A binder for this site on Campylobacterota acylphosphatase faces a mixed surface: acidic side chains, which favor water or a positive partner, surround aromatic and aliphatic ones on neighboring strands and a helix. All structures and outcomes here are computed rather than measured, with binding predicted from a model's scoring of the interface.

Target sequence: MEWYRFIIFGKVQGVFYRKFVSQAMMKKHYKGYIQNLDDGTVEVVAEVFDDDFNTFMAILNEGSPSSLVEDIQYEIIDDAEFTTDGFEIRY

Starting minibinder, 64 residues: QPVRLSSREERRFRRDLRRLIQAGPRNRRAALRALEQAIRREVQRQGPPAEELILAALERAIAE

A model of the two together, with the target as the first chain:
Amino acid sequence: MEWYRFIIFGKVQGVFYRKFVSQAMMKKHYKGYIQNLDDGTVEVVAEVFDDDFNTFMAILNEGSPSSLVEDIQYEIIDDAEFTTDGFEIRY
Amino acid sequence: QPVRLSSREERRFRRDLRRLIQAGPRNRRAALRALEQAIRREVQRQGPPAEELILAALERAIAE
């Protein structure tokens, strides 16, 4: 298990991306948050177990009916302290 | 003097390599970038000797 920061590039703001992704993450009981960044990307910070990684990527790539994901970057967050109890949308 | 990767660092590199090898077209670029970023971070942290450590870890992963 690691904490990851994902940055999602593409047509991902103003297309309900956060709503659809957060609903999928909540259904799987994943922990973390999703928010829009000022540069037009979306950030997801989440606790990801190794067996769940491919499911996470699938959810992020699928997005919403109106979204188009062009690229995903991810990296491990080594010194993170997170106290979230579920998956939340940050505005 | 030779410096070795910790067991955790080596496991992270092997995991990144496995994800790249097993990636479908959709995820291949992200997996490659993640491995590249991990290599760059370790080289920045340890300097030139890290290159030999990373090569050794990748060679071990390829051998399995």
């Amino acid at each position: 298990m690691e904490w990851y920061r994902f940055i999602i590039f593409g047509k991902v703001q103003g297309v309900f991306y956060r709503k659809f992704v957060s609903q999928a993450m909540m259904k799987k009981h994943y922990k973390g948050y999703i928010q829009n960044l000022d540069d037009g990307t979306v950030e997801v910070v989440a606790e990801v177990f190794d067996d769940d990684f491919n499911t996470f990527m699938a959810i992020l790539n699928e997005g919403s009916p109106s979204s188009l994901v062009e690229d995903i970057q991810y990296e491990i967050i080594d010194d993170a302290e997170f106290t979230t109890d579920g998956f939340e949308i940050r505005y | 003097q030779p410096v070795r990767l910790s067991s955790r660092e080596e496991r992270r590199f092997r995991r990144d390599l496995r994800r790249l090898i097993q990636a479908g077209p959709r995820n291949r670029r992200a997996a490659l970038r993640a491995l590249e970023q991990a290599i760059r971070r370790e080289v920045q942290r340890q300097g030139p000797p890290a290159e030999e450590l990373i090569l050794a870890a990748l060679e071990r992963a390829i051998a399995e």

Each candidate modifies the template, the best design so far, and replaces it only by coming out ahead. Target residues are always marked as such; all others are the binder's.

## Candidate 1

Problem: R19, in helix 1, touches target Y4, D50 and F53; A30, in helix 2, meets target Y74. How do R to N at position 19 and A to I at position 30 fare?

Solution: They come out far behind in the prediction. No reliable pose emerges, so contacts cannot explain why.

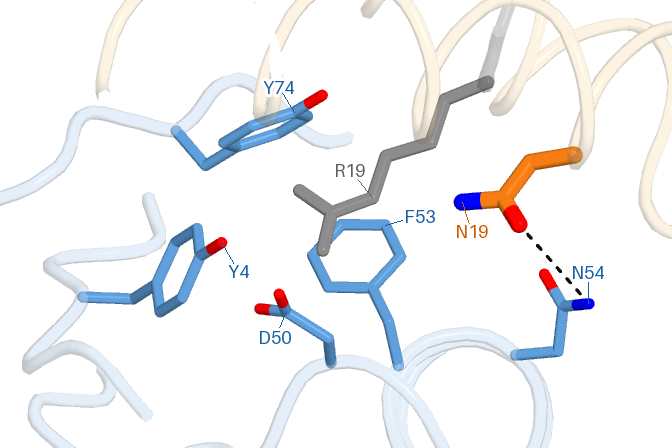
R to N at position 19, with the old side chain gray, the new orange, and target residues including Y4, D50 and F53 blue. Only one of the repeated predictions is pictured each time, with dashes for its possible hydrogen bonds; some don't hold up in repeat predictions, and the text doesn't count them.

## Candidate 2

Problem: Given those same contacts, what about R to H at position 19 and A to S at position 30?

Solution: This pair is far inferior by the score. Its placement is uncertain, and neither substitution can be singled out.

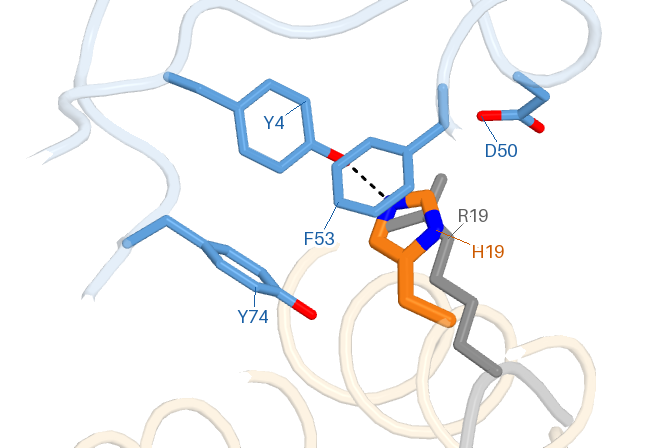
R to H at position 19, near target Y4, D50 and F53.

## Candidate 3

Problem: In helix 1, R15 forms salt bridges with target E2 and D50, and R19 with the latter. What follows R to K at position 15 and R to E at position 19?

Solution: The candidate falls far behind, without a dependable pose. Glutamate may repel target D50.

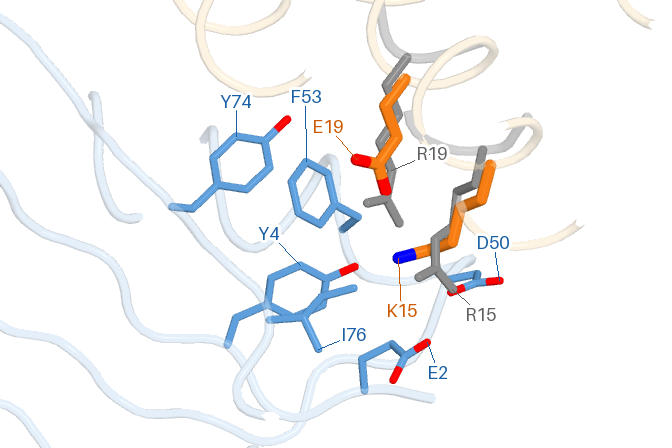
R to K at position 15 and R to E at position 19, overlaid near target E2 and D50.

## Candidate 4

Problem: D16, in helix 1, lacks steady contacts, while R19 pairs with target D50. How do D to H at position 16 and R to N at position 19 compare?

Solution: Far superior by the score, this becomes the template. H16 rests against target I76, as R15 now does, while N19 hydrogen-bonds to target Y4 and touches target F53. Removing a negative charge near an acidic surface may help; candidate 1 shows that N19 does not guarantee a gain.

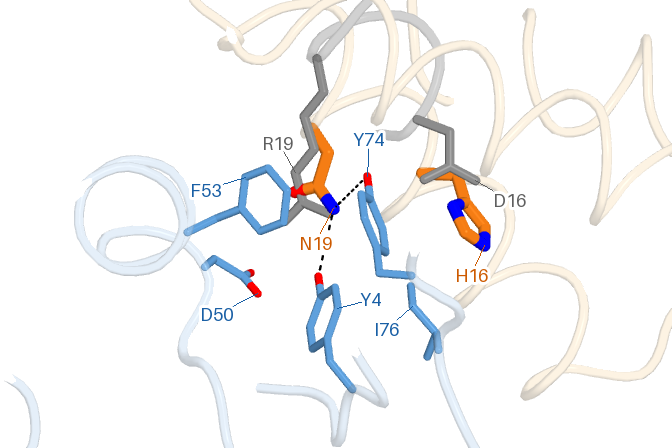
D to H at position 16 and R to N at position 19, near target Y4, F53 and I76.

## Candidate 5

Problem: R12, in helix 1, pairs with target D78 and, like H16, touches target I76. What comes of R to L at position 12 and H to M at position 16?

Solution: The prediction puts them far behind. No trustworthy pose appears, perhaps because leucine cannot keep the salt bridge.

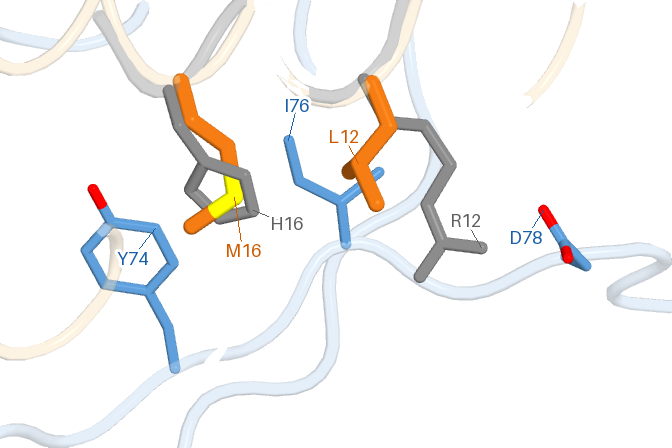
R to L at position 12 and H to M at position 16, overlaid near target I76 and D78.

## Candidate 6

Problem: R8, in helix 1, grazes target D78 and D79; A30 meets target Y74. What about R to W at position 8 and A to V at position 30?

Solution: The result is far inferior by the score. With placement unresolved, the cause is unclear.

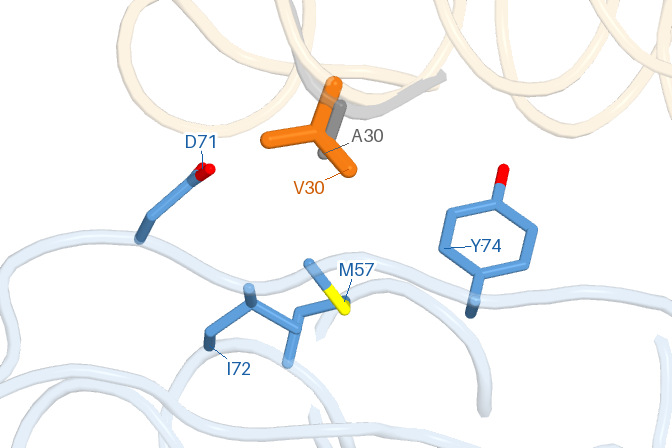
A to V at position 30, overlaid near target M57, I72 and Y74.

## Candidate 7

Problem: Loop residue N27 touches target M57 and hydrogen-bonds to target N61; A30 meets target Y74. How do N to W at position 27 and A to R at position 30 fare?

Solution: They land far behind, with no convincing pose. A long, charged arginine may suit this nonpolar patch poorly.

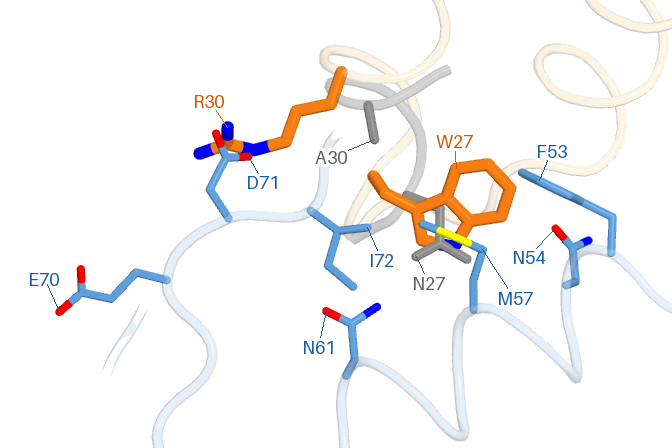
N to W at position 27 and A to R at position 30, overlaid near target M57, N61 and I72.

## Candidate 8

Problem: N19 contacts target Y4 and F53; I62, in helix 3, has no steady target partner. What follows N to R at position 19 and I to A at position 62?

Solution: The candidate is inferior by the score. R19 regains its salt bridge to target D50, but R15 loses packing against target D50 and I76. The arginines may compete, although A62 could also contribute.

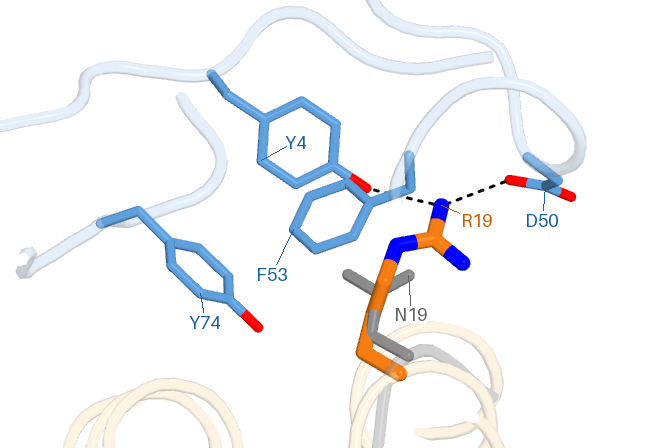
N to R at position 19, near target Y4, D50 and F53.

## Candidate 9

Problem: H16 touches target I76; R33, in helix 2, pairs with target D71 and touches target Q73. What about H to Y at position 16 and R to N at position 33?

Solution: These come out far behind in the prediction. The pose is uncertain; tyrosine's bulk or the lost charge could be responsible.

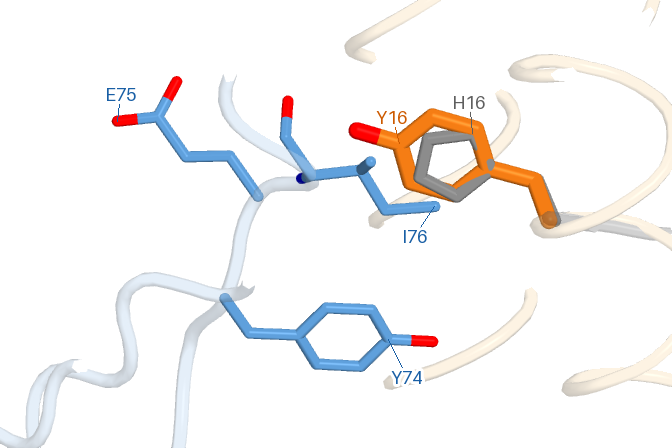
H to Y at position 16, overlaid near target Y74, E75 and I76.

## Candidate 10

Problem: R12 engages target I76 and D78; R41, in helix 2, brushes target E75. How do R to N at position 12 and R to Y at position 41 compare?

Solution: By the score, they are far inferior. The binder sits differently, with N12 disengaged and Y41 against target F53, N54 and M57. The arginines may help set its orientation.

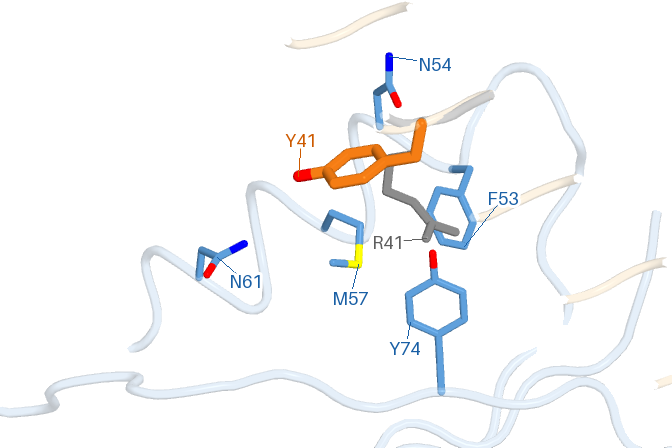
R to Y at position 41, near target F53, N54 and M57, with the old binder overlaid on the new pose.

## Candidate 11

Problem: R12 hydrogen-bonds to the backbone of target I76 and pairs with target D78; N27 contacts target M57 and N61. What comes of R to I at position 12 and N to V at position 27?

Solution: The pair finishes far behind. I12 touches target I76, and V27 target F53 and M57, but this packing apparently cannot replace the lost polar bonds.

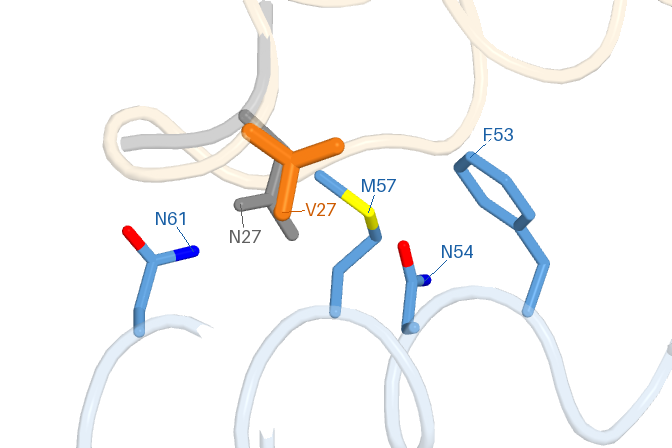
N to V at position 27, near target F53, M57 and N61.

## Candidate 12

Problem: R12 and R33 pair with target D78 and D71, respectively. What follows R to V at position 12 and R to L at position 33?

Solution: This design is far inferior by the score. The binder shifts, V12 grazing target D71 and L33 meeting target F53, plausibly because charge pairs held it in register.

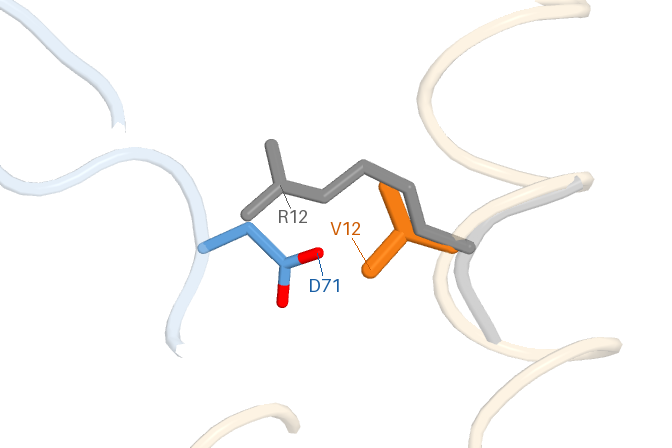
R to V at position 12, near target D71, with the old binder overlaid on the new pose.

## Candidate 13

Problem: N27 contacts target M57 and N61; Q37, in helix 2, lacks steady contacts. What about N to F at position 27 and Q to R at position 37?

Solution: They come out ahead in the prediction and enter the template. F27 lies across target M57, A58 and N61, while R37 touches target Q73 and hydrogen-bonds to the backbone of target Y74. Broader packing and longer reach may both contribute.

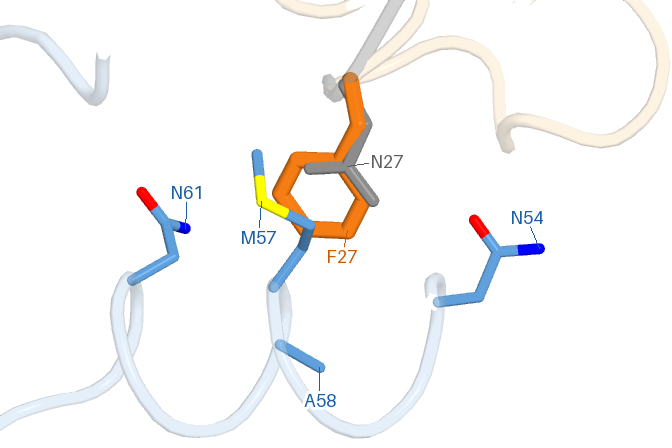
N to F at position 27, near target M57, A58 and N61.

## Candidate 14

Problem: R15 contacts target E2, D50 and I76; R33 now only grazes target D71. How do R to N at position 15 and R to A at position 33 fare?

Solution: They trail far behind, without a reliable pose. Short, neutral asparagine cannot form the salt bridge to target D50, a likely cost.

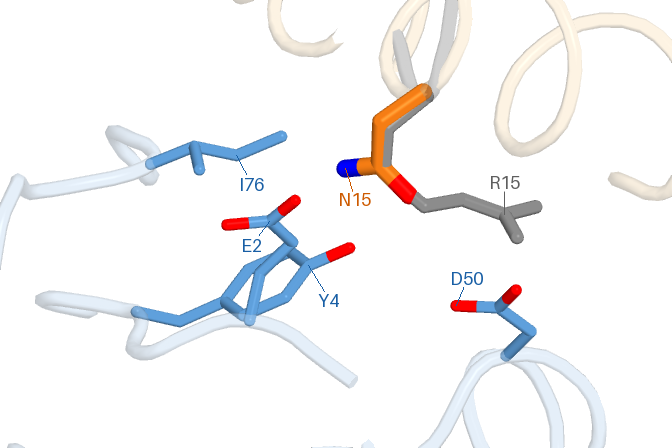
R to N at position 15, overlaid near target E2, D50 and I76.

## Candidate 15

Problem: A30 now lightly touches target M57, I72 and Y74; E51, in helix 3, lacks steady contacts. What follows A to I at position 30 and E to L at position 51?

Solution: The candidate is superior by the score and becomes the template. I30 nestles against those same residues, probably filling space, while L51 makes no lasting contact, though its effect is not separated. I30 also appears in candidate 1, so context seems to matter.

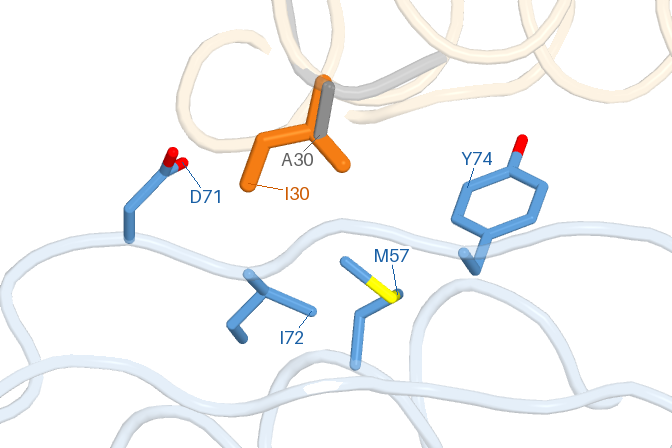
A to I at position 30, near target M57, I72 and Y74.

## Candidate 16

Problem: R33 grazes target D71; R37 engages target Q73 and Y74. What comes of R to A at position 33 and R to F at position 37?

Solution: The prediction leaves them far behind, with placement uncertain. A phenyl ring cannot supply arginine's hydrogen bond, and losing positive charge may also hurt.

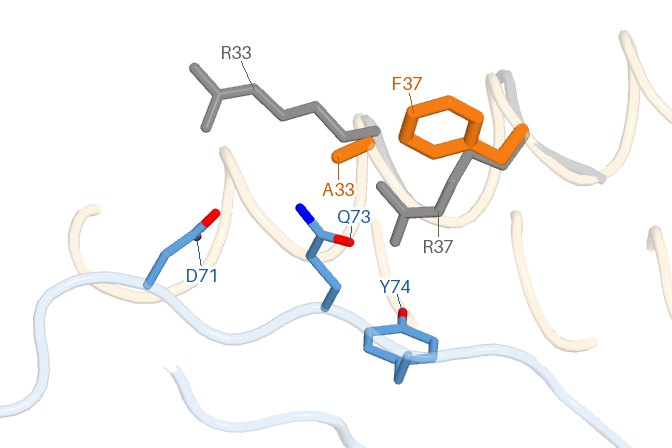
R to A at position 33 and R to F at position 37, overlaid near target D71, Q73 and Y74.

## Candidate 17

Problem: Loop residue R26 skims target A58 and N61; the binder's L58, in helix 3, lacks steady contacts. How do R to Q at position 26 and L to F at position 58 compare?

Solution: They are about level by the score, so the template stays. Neither new residue steadily touches the target, suggesting peripheral roles.

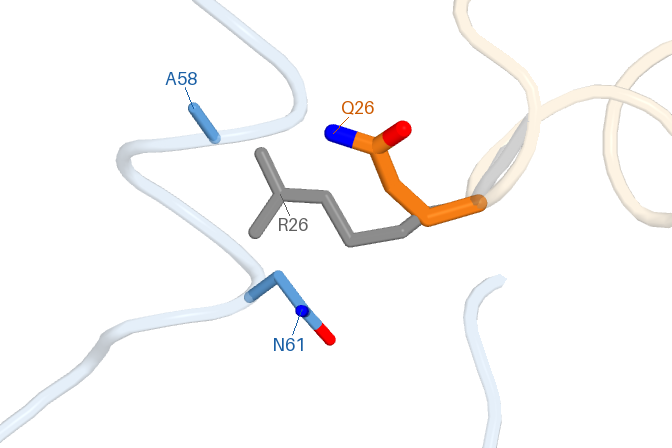
R to Q at position 26, near target A58 and N61.

## Candidate 18

Problem: F27 covers target M57, A58 and N61; R37 engages target Q73 and Y74. What about F to Q at position 27 and R to Q at position 37?

Solution: This proves far inferior by the score. No dependable pose emerges; glutamine may lack both the ring's surface and arginine's reach.

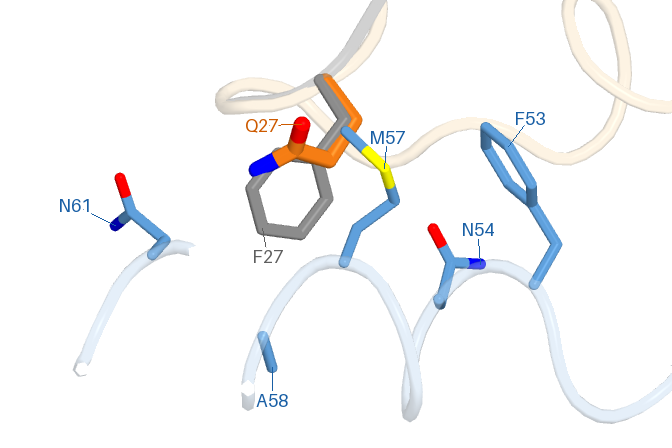
F to Q at position 27, overlaid near target M57, A58 and N61.

## Candidate 19

Problem: Neither Q44, in helix 2, nor L55, in helix 3, steadily touches the target. What follows Q to E at position 44 and L to M at position 55?

Solution: The prediction is roughly a tie, and the template stands. Both positions remain disengaged, which probably explains it.

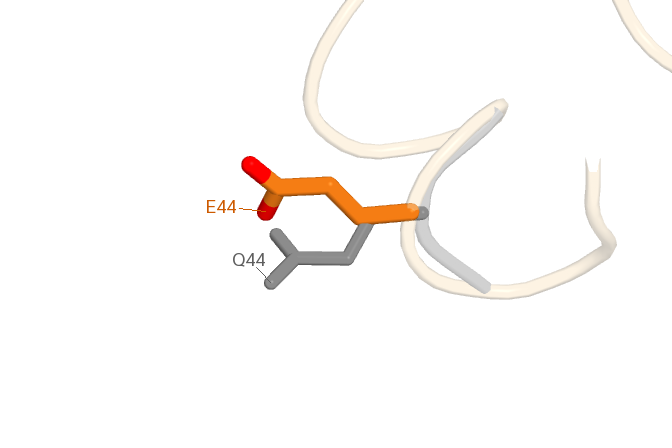
Q to E at position 44, with no target residue close enough to draw.

## What the target favors

Candidate 15 is the best overall, far ahead of the start in predicted binding. It carries H16, N19, F27, I30, R37 and L51.

Final sequence: QPVRLSSREERRFRRHLRNLIQAGPRFRRIALRALERAIRREVQRQGPPALELILAALERAIAE

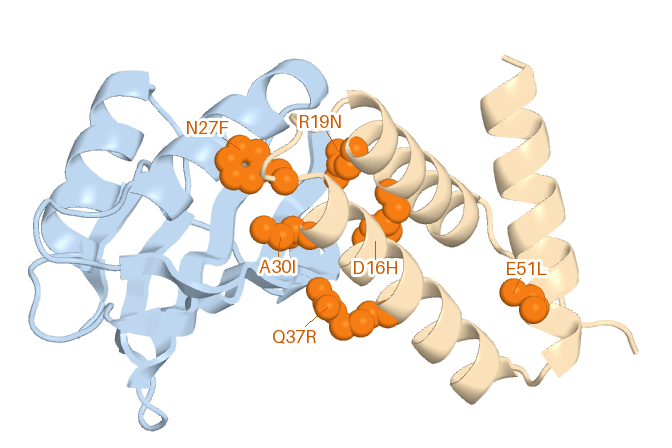
The final complex, with the target pale blue, the binder pale orange and side chains that differ from the start as orange spheres.

The predictions favor arginines along the acidic rim: R8 and R12 for target D78, R11 for target E2, R15 for target D50 and R41 for target E75. Within that rim they favor nonpolar packing, with aromatic F27 and branched I30 around target M57 and small A34 against target Y74. H16 covers target I76, neutral N19 hydrogen-bonds to target Y4 and Y74, and long R37 reaches the target's strand backbone.

The predictions disfavor an acid at position 19 and the loss of arginine at positions 12, 15 or 37; every candidate lacking R33 also falls far behind, despite its marginal final contact. Positions 26, 44, 55 and 58 appear tolerant. Because all substitutions come in pairs, these single-position preferences remain inferences.